# An antibody Fv against a DUF1844 domain-containing protein

The surface covered by this Fv was almost entirely helical, with aliphatic, aromatic and methionine side chains set among glutamines and acidic residues. It belonged to a DUF1844 domain-containing protein from unclassified Candidatus Latescibacteria. Binding was never measured; every structure and outcome here is a computed prediction.

Target: MADKTKNNSSAEQNQALFVQLVTMLYSAAMQQMGKLVNPLTNKIEKNLEHAKLSIDMLSMVEEKTRGNLSDEEARFLADSLFQLRMNYVDEAKKTAEGEKEAPKEEKKAEK

Starting Fv: VH: QVQLVQSGAEVKKPGASVKVSCKASGYTFSVSAIVWVRQAPGQGLEWMGDLDPLIGFAFYSENFKGRVTMTRDTSTSTVYMELSSLRSEDTAVYYCARWDLLKSYIDHWGQGTLVTVSS VL: DIQMTQSPSSLSASVGDRVTITCQASQDIYTFVSWYQQKPGKAPKLLIYYTDSLADGVPSRFSGSGSGQDYTLTISSLQPEDFATYYCLQHLLFLKTFGQGTKLEIK

Backbone model:
Amino acid sequence: MADKTKNNSSAEQNQALFVQLVTMLYSAAMQQMGKLVNPLTNKIEKNLEHAKLSIDMLSMVEEKTRGNLSDEEARFLADSLFQLRMNYVDEAKKTAEGEKEAPKEEKKAEK
Amino acid sequence: QVQLVQSGAEVKKPGASVKVSCKASGYTFSVSAIVWVRQAPGQGLEWMGDLDPLIGFAFYSENFKGRVTMTRDTSTSTVYMELSSLRSEDTAVYYCARWDLLKSYIDHWGQGTLVTVSS
Amino acid sequence: DIQMTQSPSSLSASVGDRVTITCQASQDIYTFVSWYQQKPGKAPKLLIYYTDSLADGVPSRFSGSGSGQDYTLTISSLQPEDFATYYCLQHLLFLKTFGQGTKLEIK
Repeated sequence: MADKTKNNSSAEQNQALFVQLVTMLYSAAMQQMGKLVNPLTNKIEKNLEHAKLSIDMLSMVEEKTRGNLSDEEARFLADSLFQLRMNYVDEAKKTAEGEKEAPKEEKKAEK
Repeated sequence: QVQLVQSGAEVKKPGASVKVSCKASGYTFSVSAIVWVRQAPGQGLEWMGDLDPLIGFAFYSENFKGRVTMTRDTSTSTVYMELSSLRSEDTAVYYCARWDLLKSYIDHWGQGTLVTVSS
Repeated sequence: DIQMTQSPSSLSASVGDRVTITCQASQDIYTFVSWYQQKPGKAPKLLIYYTDSLADGVPSRFSGSGSGQDYTLTISSLQPEDFATYYCLQHLLFLKTFGQGTKLEIK
């Protein structure tokens, strides 16, 4: 139960911080899926395992904030997660299709 | 209150580059993305790419990948779109627009910048 | 890439008419659709977001609906100021795609 209606300035600051937090994790996941250049290295560096971790962090944020977000904040977080999950599935599918097309001797079956 | 003011019209020759600026004011720059959309004469709207406000990353349409670069200068609240290797088909009005990250739509548009590519 | 096929490409109608414009996506876009109005020489203006939510200051004669691949903008009683070109926009997979536009003209 949040009492945010009694402090509009604090609520506005928290909304901006919330958007920034979600955007940071969203961008990290996007970079790790190869959709963005990593700003620290200025290169595209794909790592689907790390992308999944970033998405899982946002999923945890959604779970722990349930019932404490405005409708707009909740929609923003849910839509961000949905878009990330759709992209993750798409990228994982491309990786699986690439493995099927590789020479069998080079692509030994994983457990 | 929210304003996106673009640089003036440009006339370019094929093979040149153009850099259009978009100065943002009246809102918190870091919580909105800037979308670039162009419109050739008599044609529809074409999305070119997005520039994310927080870390400055850009998403580009495949139709422009390799020819378009989007950058920002946070000290002046200005974003830039540079299109290289211009062709006559690139003649269009180029818009910057604000993507509201929270609400997920375009809510404000710049006035547009006409770029004419002719020999 | 997700393609948006908008129909009709143009439409003639009279003041007071009910007008329906459709967009069909090449795949399910899960309600990630907004609609924009553009008058000649002007930048576009938001009408509808998330398929059916009316933007601030937009008259209630505008409405949106749809799901899956099929989305619709409806103007229940056309007014003189509604003659314009209309665009849908999808934003599901990082990449955005506008429909080709529907030009709405006075009959």

Numbering runs sequentially along each chain rather than following an antibody scheme. Binder residues are marked VH or VL, and unmarked residues are the target's.

## VH L54V/VL H91V

The VH L54V/VL H91V mutant was predicted to bind far more weakly than the starting design, which remained the running best. VH Leu54 in CDR-H2 had only grazed Gln20, as VL His91 in CDR-L3 had Gln83. The mutant could not be placed reliably on the target, and such marginal contacts did not explain so large a loss.

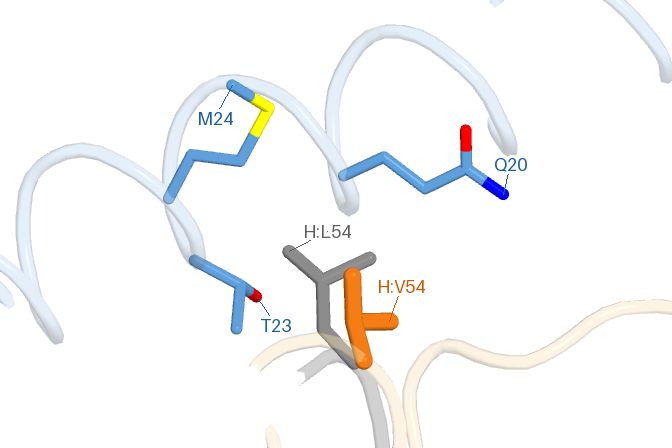
VH L54V overlaid on the earlier pose, with the old side chain gray, the new one orange, and target Gln20, Thr23 and Met24 blue. Here and below, any dashes link polar atoms that lie close in one sampled model; the text follows the consensus of the predictions, so the two can differ.

## VH I55V/VL L92F

As far as predicted binding went, VH I55V/VL L92F was neutral, and it was not kept. In CDR-L3, VL Leu92 had rested against Phe82, and the larger ring also reached Gln83 and Met86. In CDR-H2, VH Ile55 had brushed Ser27 and Pro39, while valine brushed only Ser27. VH Asp52 gained a hydrogen bond to Ser27 and VL Phe32 met Gln83, but the added contacts brought no net benefit.

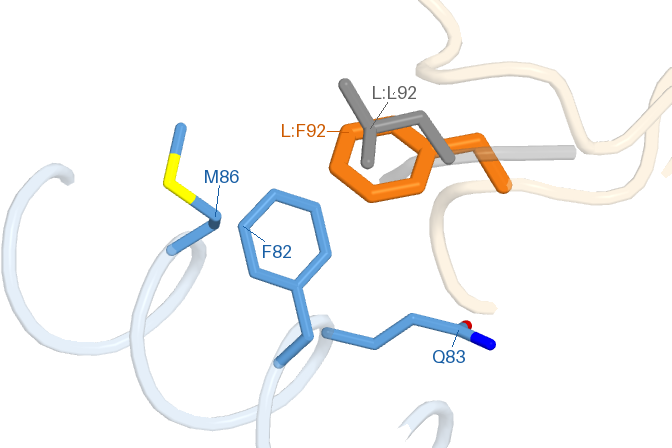
VL L92F beside Phe82, Gln83 and Met86.

## VH L101P

With VH L101P, modelled binding deteriorated sharply versus the running best. VH Leu101 in CDR-H3 had lain against hydrophobic Val19 and Phe76, and the mutant had no dependable bound arrangement. Proline has less reach and restricts the backbone, so it may have both removed that packing and distorted the loop.

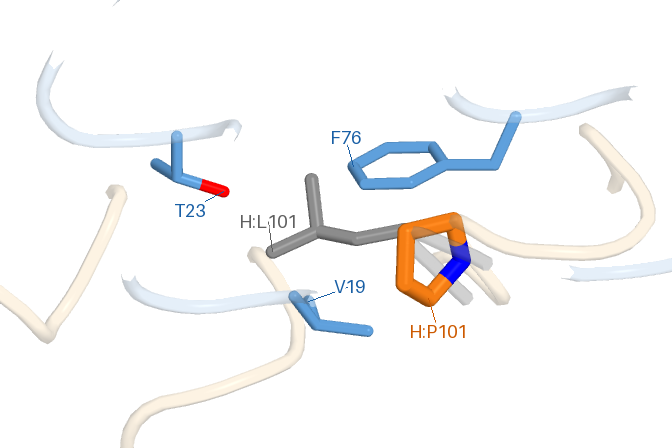
VH L101P with Val19, Thr23 and Phe76.

## VH V31F

VH V31F made predicted binding weaker. VH Val31 in CDR-H1 had fitted against Ala16 and Val19, whereas the mutant's placement was uncertain. A phenyl ring was plausibly too bulky for such a close approach to the helix.

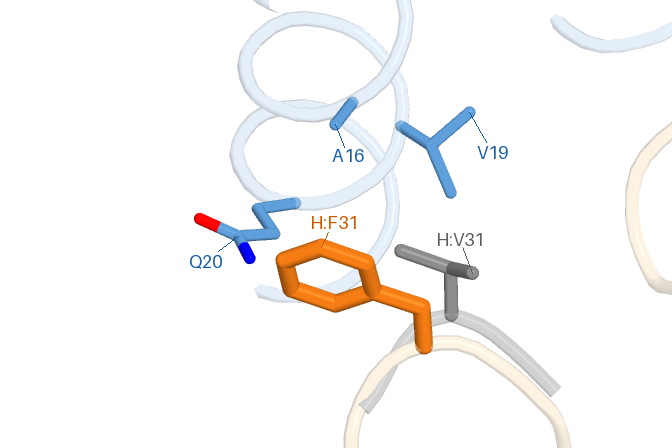
VH V31F overlaid on the earlier pose, near Ala16, Val19 and Gln20.

## VH L102D/VL F94I

Engineered into the running best, VH L102D/VL F94I greatly loosened predicted binding. VH Leu102 in CDR-H3 had nestled among Gln15, Val19, Glu72, Glu73 and Phe76, while VL Phe94 in CDR-L3 had contacted Tyr26, Met30, Lys35, Leu84 and Asn87. No trustworthy complex emerged. An aspartate beside those glutamates would probably be repelled, although the paired edits left the cause open.

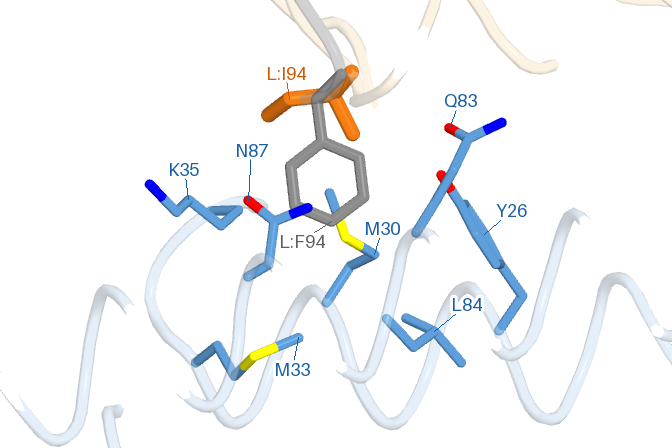
VL F94I overlaid on the earlier pose, among residues including Tyr26, Met30, Lys35, Leu84 and Asn87.

## VL L93N

Set against the running best, the VL L93N mutant was predicted to bind tighter, and the edit was carried forward. VL Leu93 in CDR-L3 had leaned on Met86. Asparagine instead lay against Met30, hydrogen-bonded to Asn87 and made a backbone hydrogen bond with Gln83. VL Phe32 shifted from Phe82 to Gln83, while VH Phe59 and VL Phe94 left Met30. A small amide able to donate and accept hydrogen bonds seemed to suit this partly polar patch better than leucine.

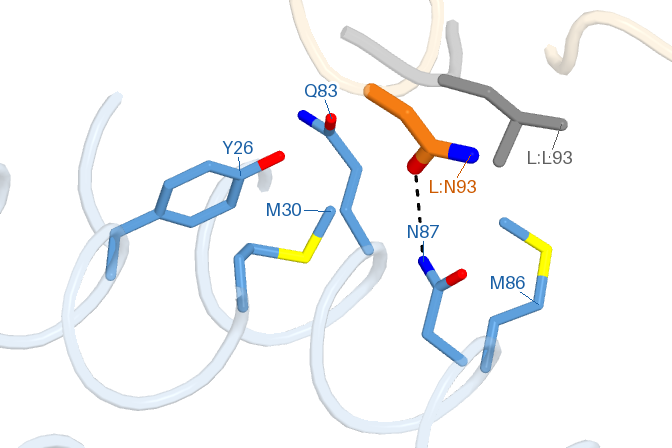
VL L93N with Met30, Gln83, Met86 and Asn87, the old binder overlaid on the new pose.

## VH F57M/VL F32V

For predicted binding, VH F57M/VL F32V was detrimental. In CDR-H2, VH Phe57 had covered Ser27, whereas methionine met Met24. In CDR-L1, VL Phe32 had spanned Asp79 and Gln83, whereas valine scarcely reached Gln83. VL Phe94 gained Thr23 and Ser27, but VH Ile55 left Thr23, VL Leu92 left Met86, and VL Asn93 lost its backbone hydrogen bond. Removing either ring could have unsettled the fit.

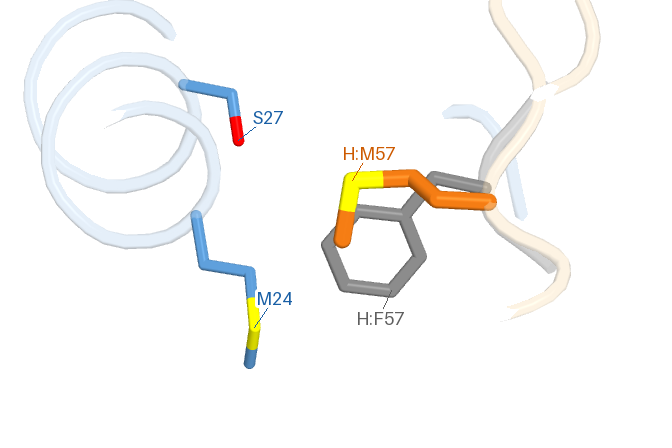
VH F57M with Met24 and Ser27, the old binder overlaid on the new pose.

## VL F32Y

With VL F32Y, computed binding held steady, and the running best stayed unchanged. Tyrosine lay across Asp79 and Gln83 as phenylalanine had, although VL Leu92 lost contact with Met86. The hydroxyl appeared to be tolerated without adding anything to the ring's packing.

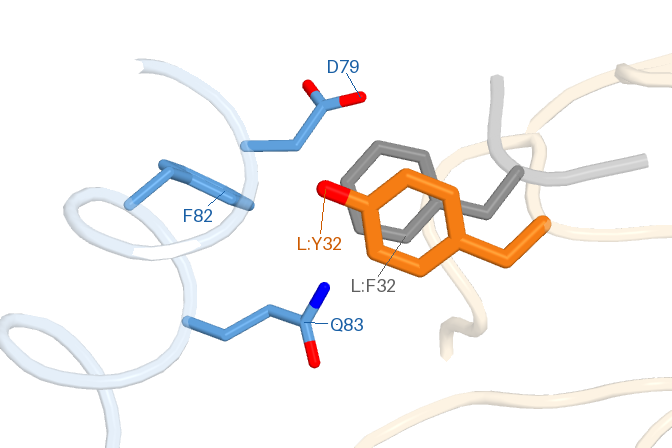
VL F32Y beside Asp79, Phe82 and Gln83.

## VH D52N/L54V

VH D52N/L54V made predicted binding stronger, and both CDR-H2 edits were kept. VH Asp52 had only skimmed Thr23, whereas asparagine hydrogen-bonded to Gln20. VH Val54 sat against Gln20 as leucine had. A neutral amide may have been easier to bury than a carboxylate, but neither edit was tested alone. VH L54V had also appeared in the first mutant, so its partner edit or background evidently mattered.

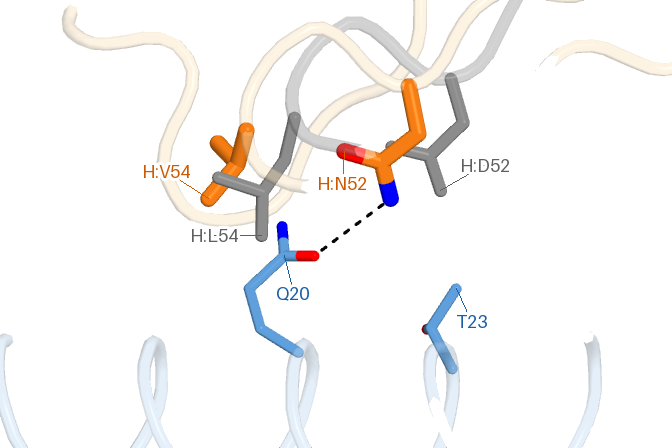
VH D52N/L54V with Gln20 and Thr23.

## VH I55L/L102K

Introduced into the running best, VH I55L/L102K loosened modelled binding severely. VH Leu55 preserved isoleucine's contacts with Thr23 and Met24. VH Lys102 stayed against Gln15 and Val19, adding a hydrogen bond to Gln15 and a salt bridge to Glu72, but gave up leucine's packing against Glu73 and Phe76. VH Val31 also lost Val19. Both negative and positive charges at VH position 102 had now accompanied large losses, suggesting a need for hydrophobic packing, though neither was tested alone.

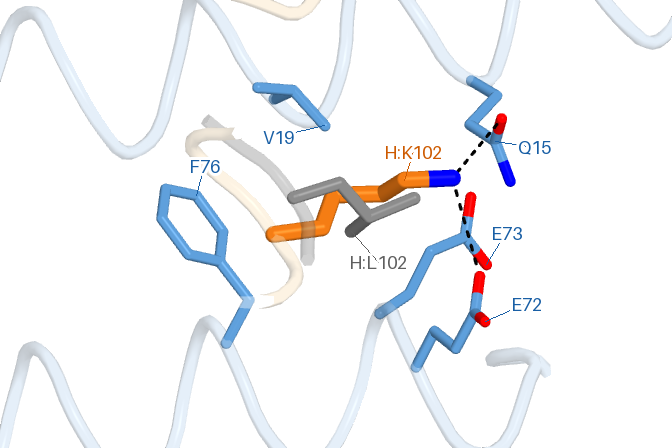
VH L102K among Gln15, Val19, Glu72, Glu73 and Phe76.

## VH A58M/VL F94I

The VH A58M/VL F94I mutant and the running best were predicted to bind about equally, so neither edit was kept. VH Ala58 in CDR-H2 had made no lasting contact, and methionine merely brushed Pro39. VL Phe94 had by then settled against Thr23 and Tyr26, of which isoleucine retained Tyr26. This tolerance pointed toward VH L102D as the trouble in the earlier pairing, although the background differed.

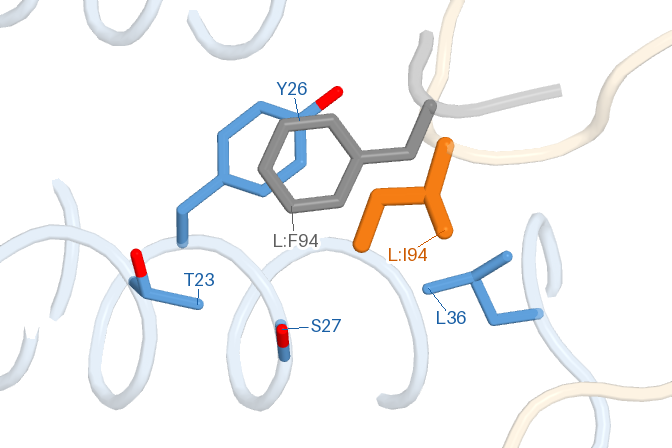
VL F94I with Thr23, Tyr26, Ser27 and Leu36.

## VH L101Y/VL F94N

In terms of predicted binding, VH L101Y/VL F94N was beneficial, and this mutant became the running best. VH Leu101 had been touching only Val19, while tyrosine extended to Thr23 and Phe76 as well. VL Asn94 kept Tyr26 but lost Thr23. VH Asn52 gained a hydrogen bond to Thr23, and VH Phe59 moved from Ser27 to Tyr26. The broad tyrosine ring plausibly covered the hydrophobic patch more fully, but its share of the gain could not be separated.

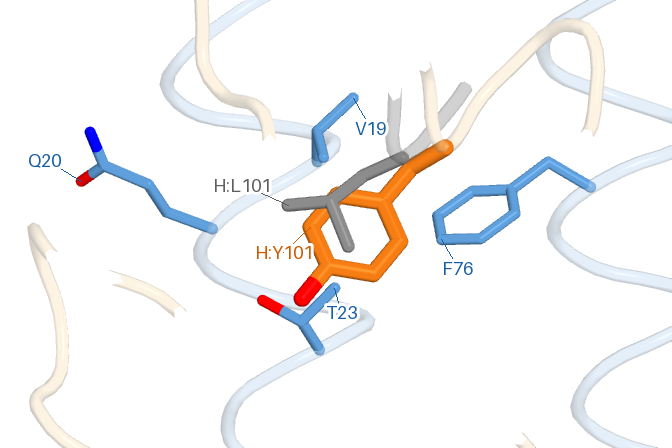
VH L101Y with Val19, Gln20, Thr23 and Phe76.

## VL H91L

With VL H91L, predicted binding deteriorated versus the running best. Neither histidine nor leucine made steady contact with the target, so direct packing offered no explanation. VL Tyr50 in CDR-L2 did lose its hydrogen bond to Asp79. Since valine here had also accompanied a loss, the histidine may have helped position neighbouring loops.

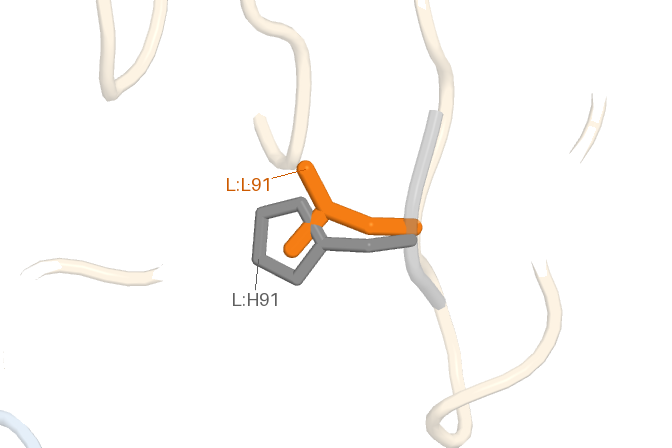
VL H91L, with no target residue near enough to be drawn.

## VL F32Y on the updated background

VL F32Y made predicted binding no different and was again left out. Tyrosine kept the ring's contacts with Asp79 and Gln83, and this time also hydrogen-bonded to Asp79. That bond may only have repaid the cost of displacing water from the two groups.

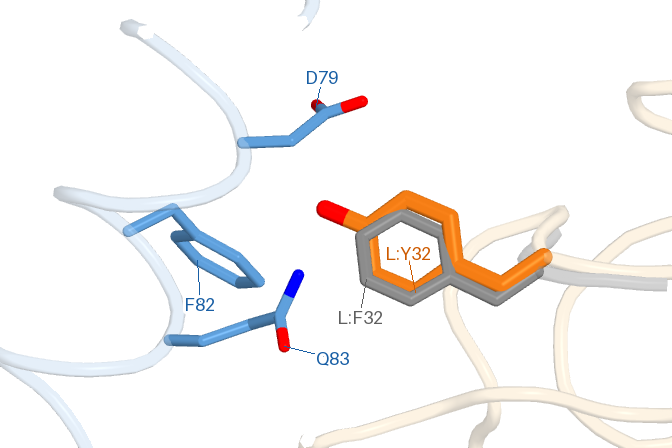
VL F32Y with Asp79, Phe82 and Gln83.

## VL Y30L/F32L

Built into the running best, VL Y30L/F32L loosened predicted binding and was not kept. In CDR-L1, VL Tyr30 had covered Phe82 and Met86, while leucine reached only Phe82. VL Leu32 just grazed Asp79 and Gln83, where phenylalanine had packed. Flat rings probably spanned this helix face better than branched side chains, though either edit could have caused the loss.

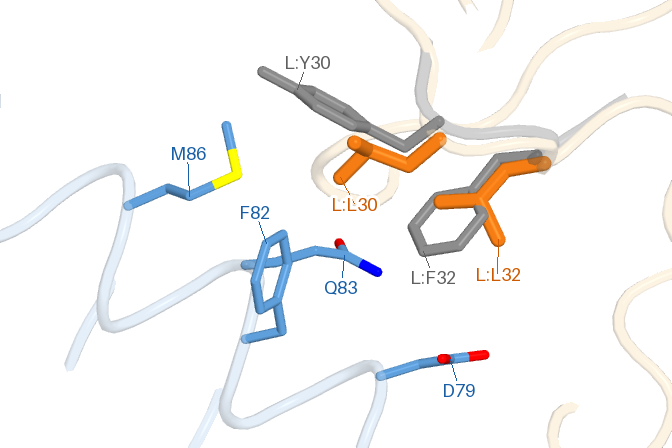
VL Y30L/F32L with Asp79, Phe82, Gln83 and Met86.

## VH D52N/L54V/L101Y with VL L93N/F94N

The best design overall carried these five edits. It was predicted to bind far better than the starting Fv, and its interface was modelled with confidence.

Final Fv: VH: QVQLVQSGAEVKKPGASVKVSCKASGYTFSVSAIVWVRQAPGQGLEWMGDLNPVIGFAFYSENFKGRVTMTRDTSTSTVYMELSSLRSEDTAVYYCARWDYLKSYIDHWGQGTLVTVSS VL: DIQMTQSPSSLSASVGDRVTITCQASQDIYTFVSWYQQKPGKAPKLLIYYTDSLADGVPSRFSGSGSGQDYTLTISSLQPEDFATYYCLQHLNNLKTFGQGTKLEIK

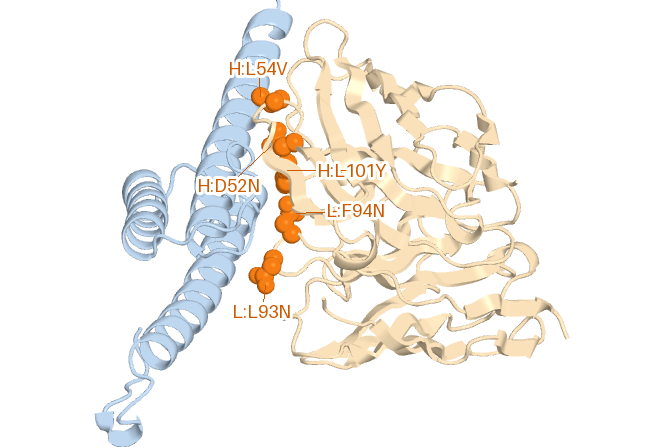
The final complex, with the target pale blue, the binder pale orange and the side chains changed from the start as orange spheres.

## What the target wanted from a binder

On VH, the predictions favored hydrophobic cover over Val19 and Phe76, supplied by VH Tyr101 and VH Leu102, with compact VH Val31 beside Ala16. The preferred CDR-H2 combined an amide at VH Asn52, hydrogen-bonded to Thr23, with VH Val54 against Gln20. VH Ile55, VH Phe57 and VH Phe59 continued the packing along that helix.

On VL, they favored aromatic rings at positions 30 and 32 over the stretch from Asp79 to Met86, and VL Tyr50 hydrogen-bonded to Asp79. VL Asn93, bonding with Gln83 and Asn87, gave the only gain traced to a single edit. VL position 32 accepted phenylalanine or tyrosine, and VL position 94 did not appear to need a ring.

The predictions argued against proline at VH 101, a bulky ring at VH 31 and an aliphatic replacement for VL His91. Less directly, from paired edits, they also disfavored charge at VH 102 and removal of the CDR-L1 rings. An added salt bridge or hydrogen bond did not guarantee better predicted binding, least of all where hydrophobic packing was lost with it.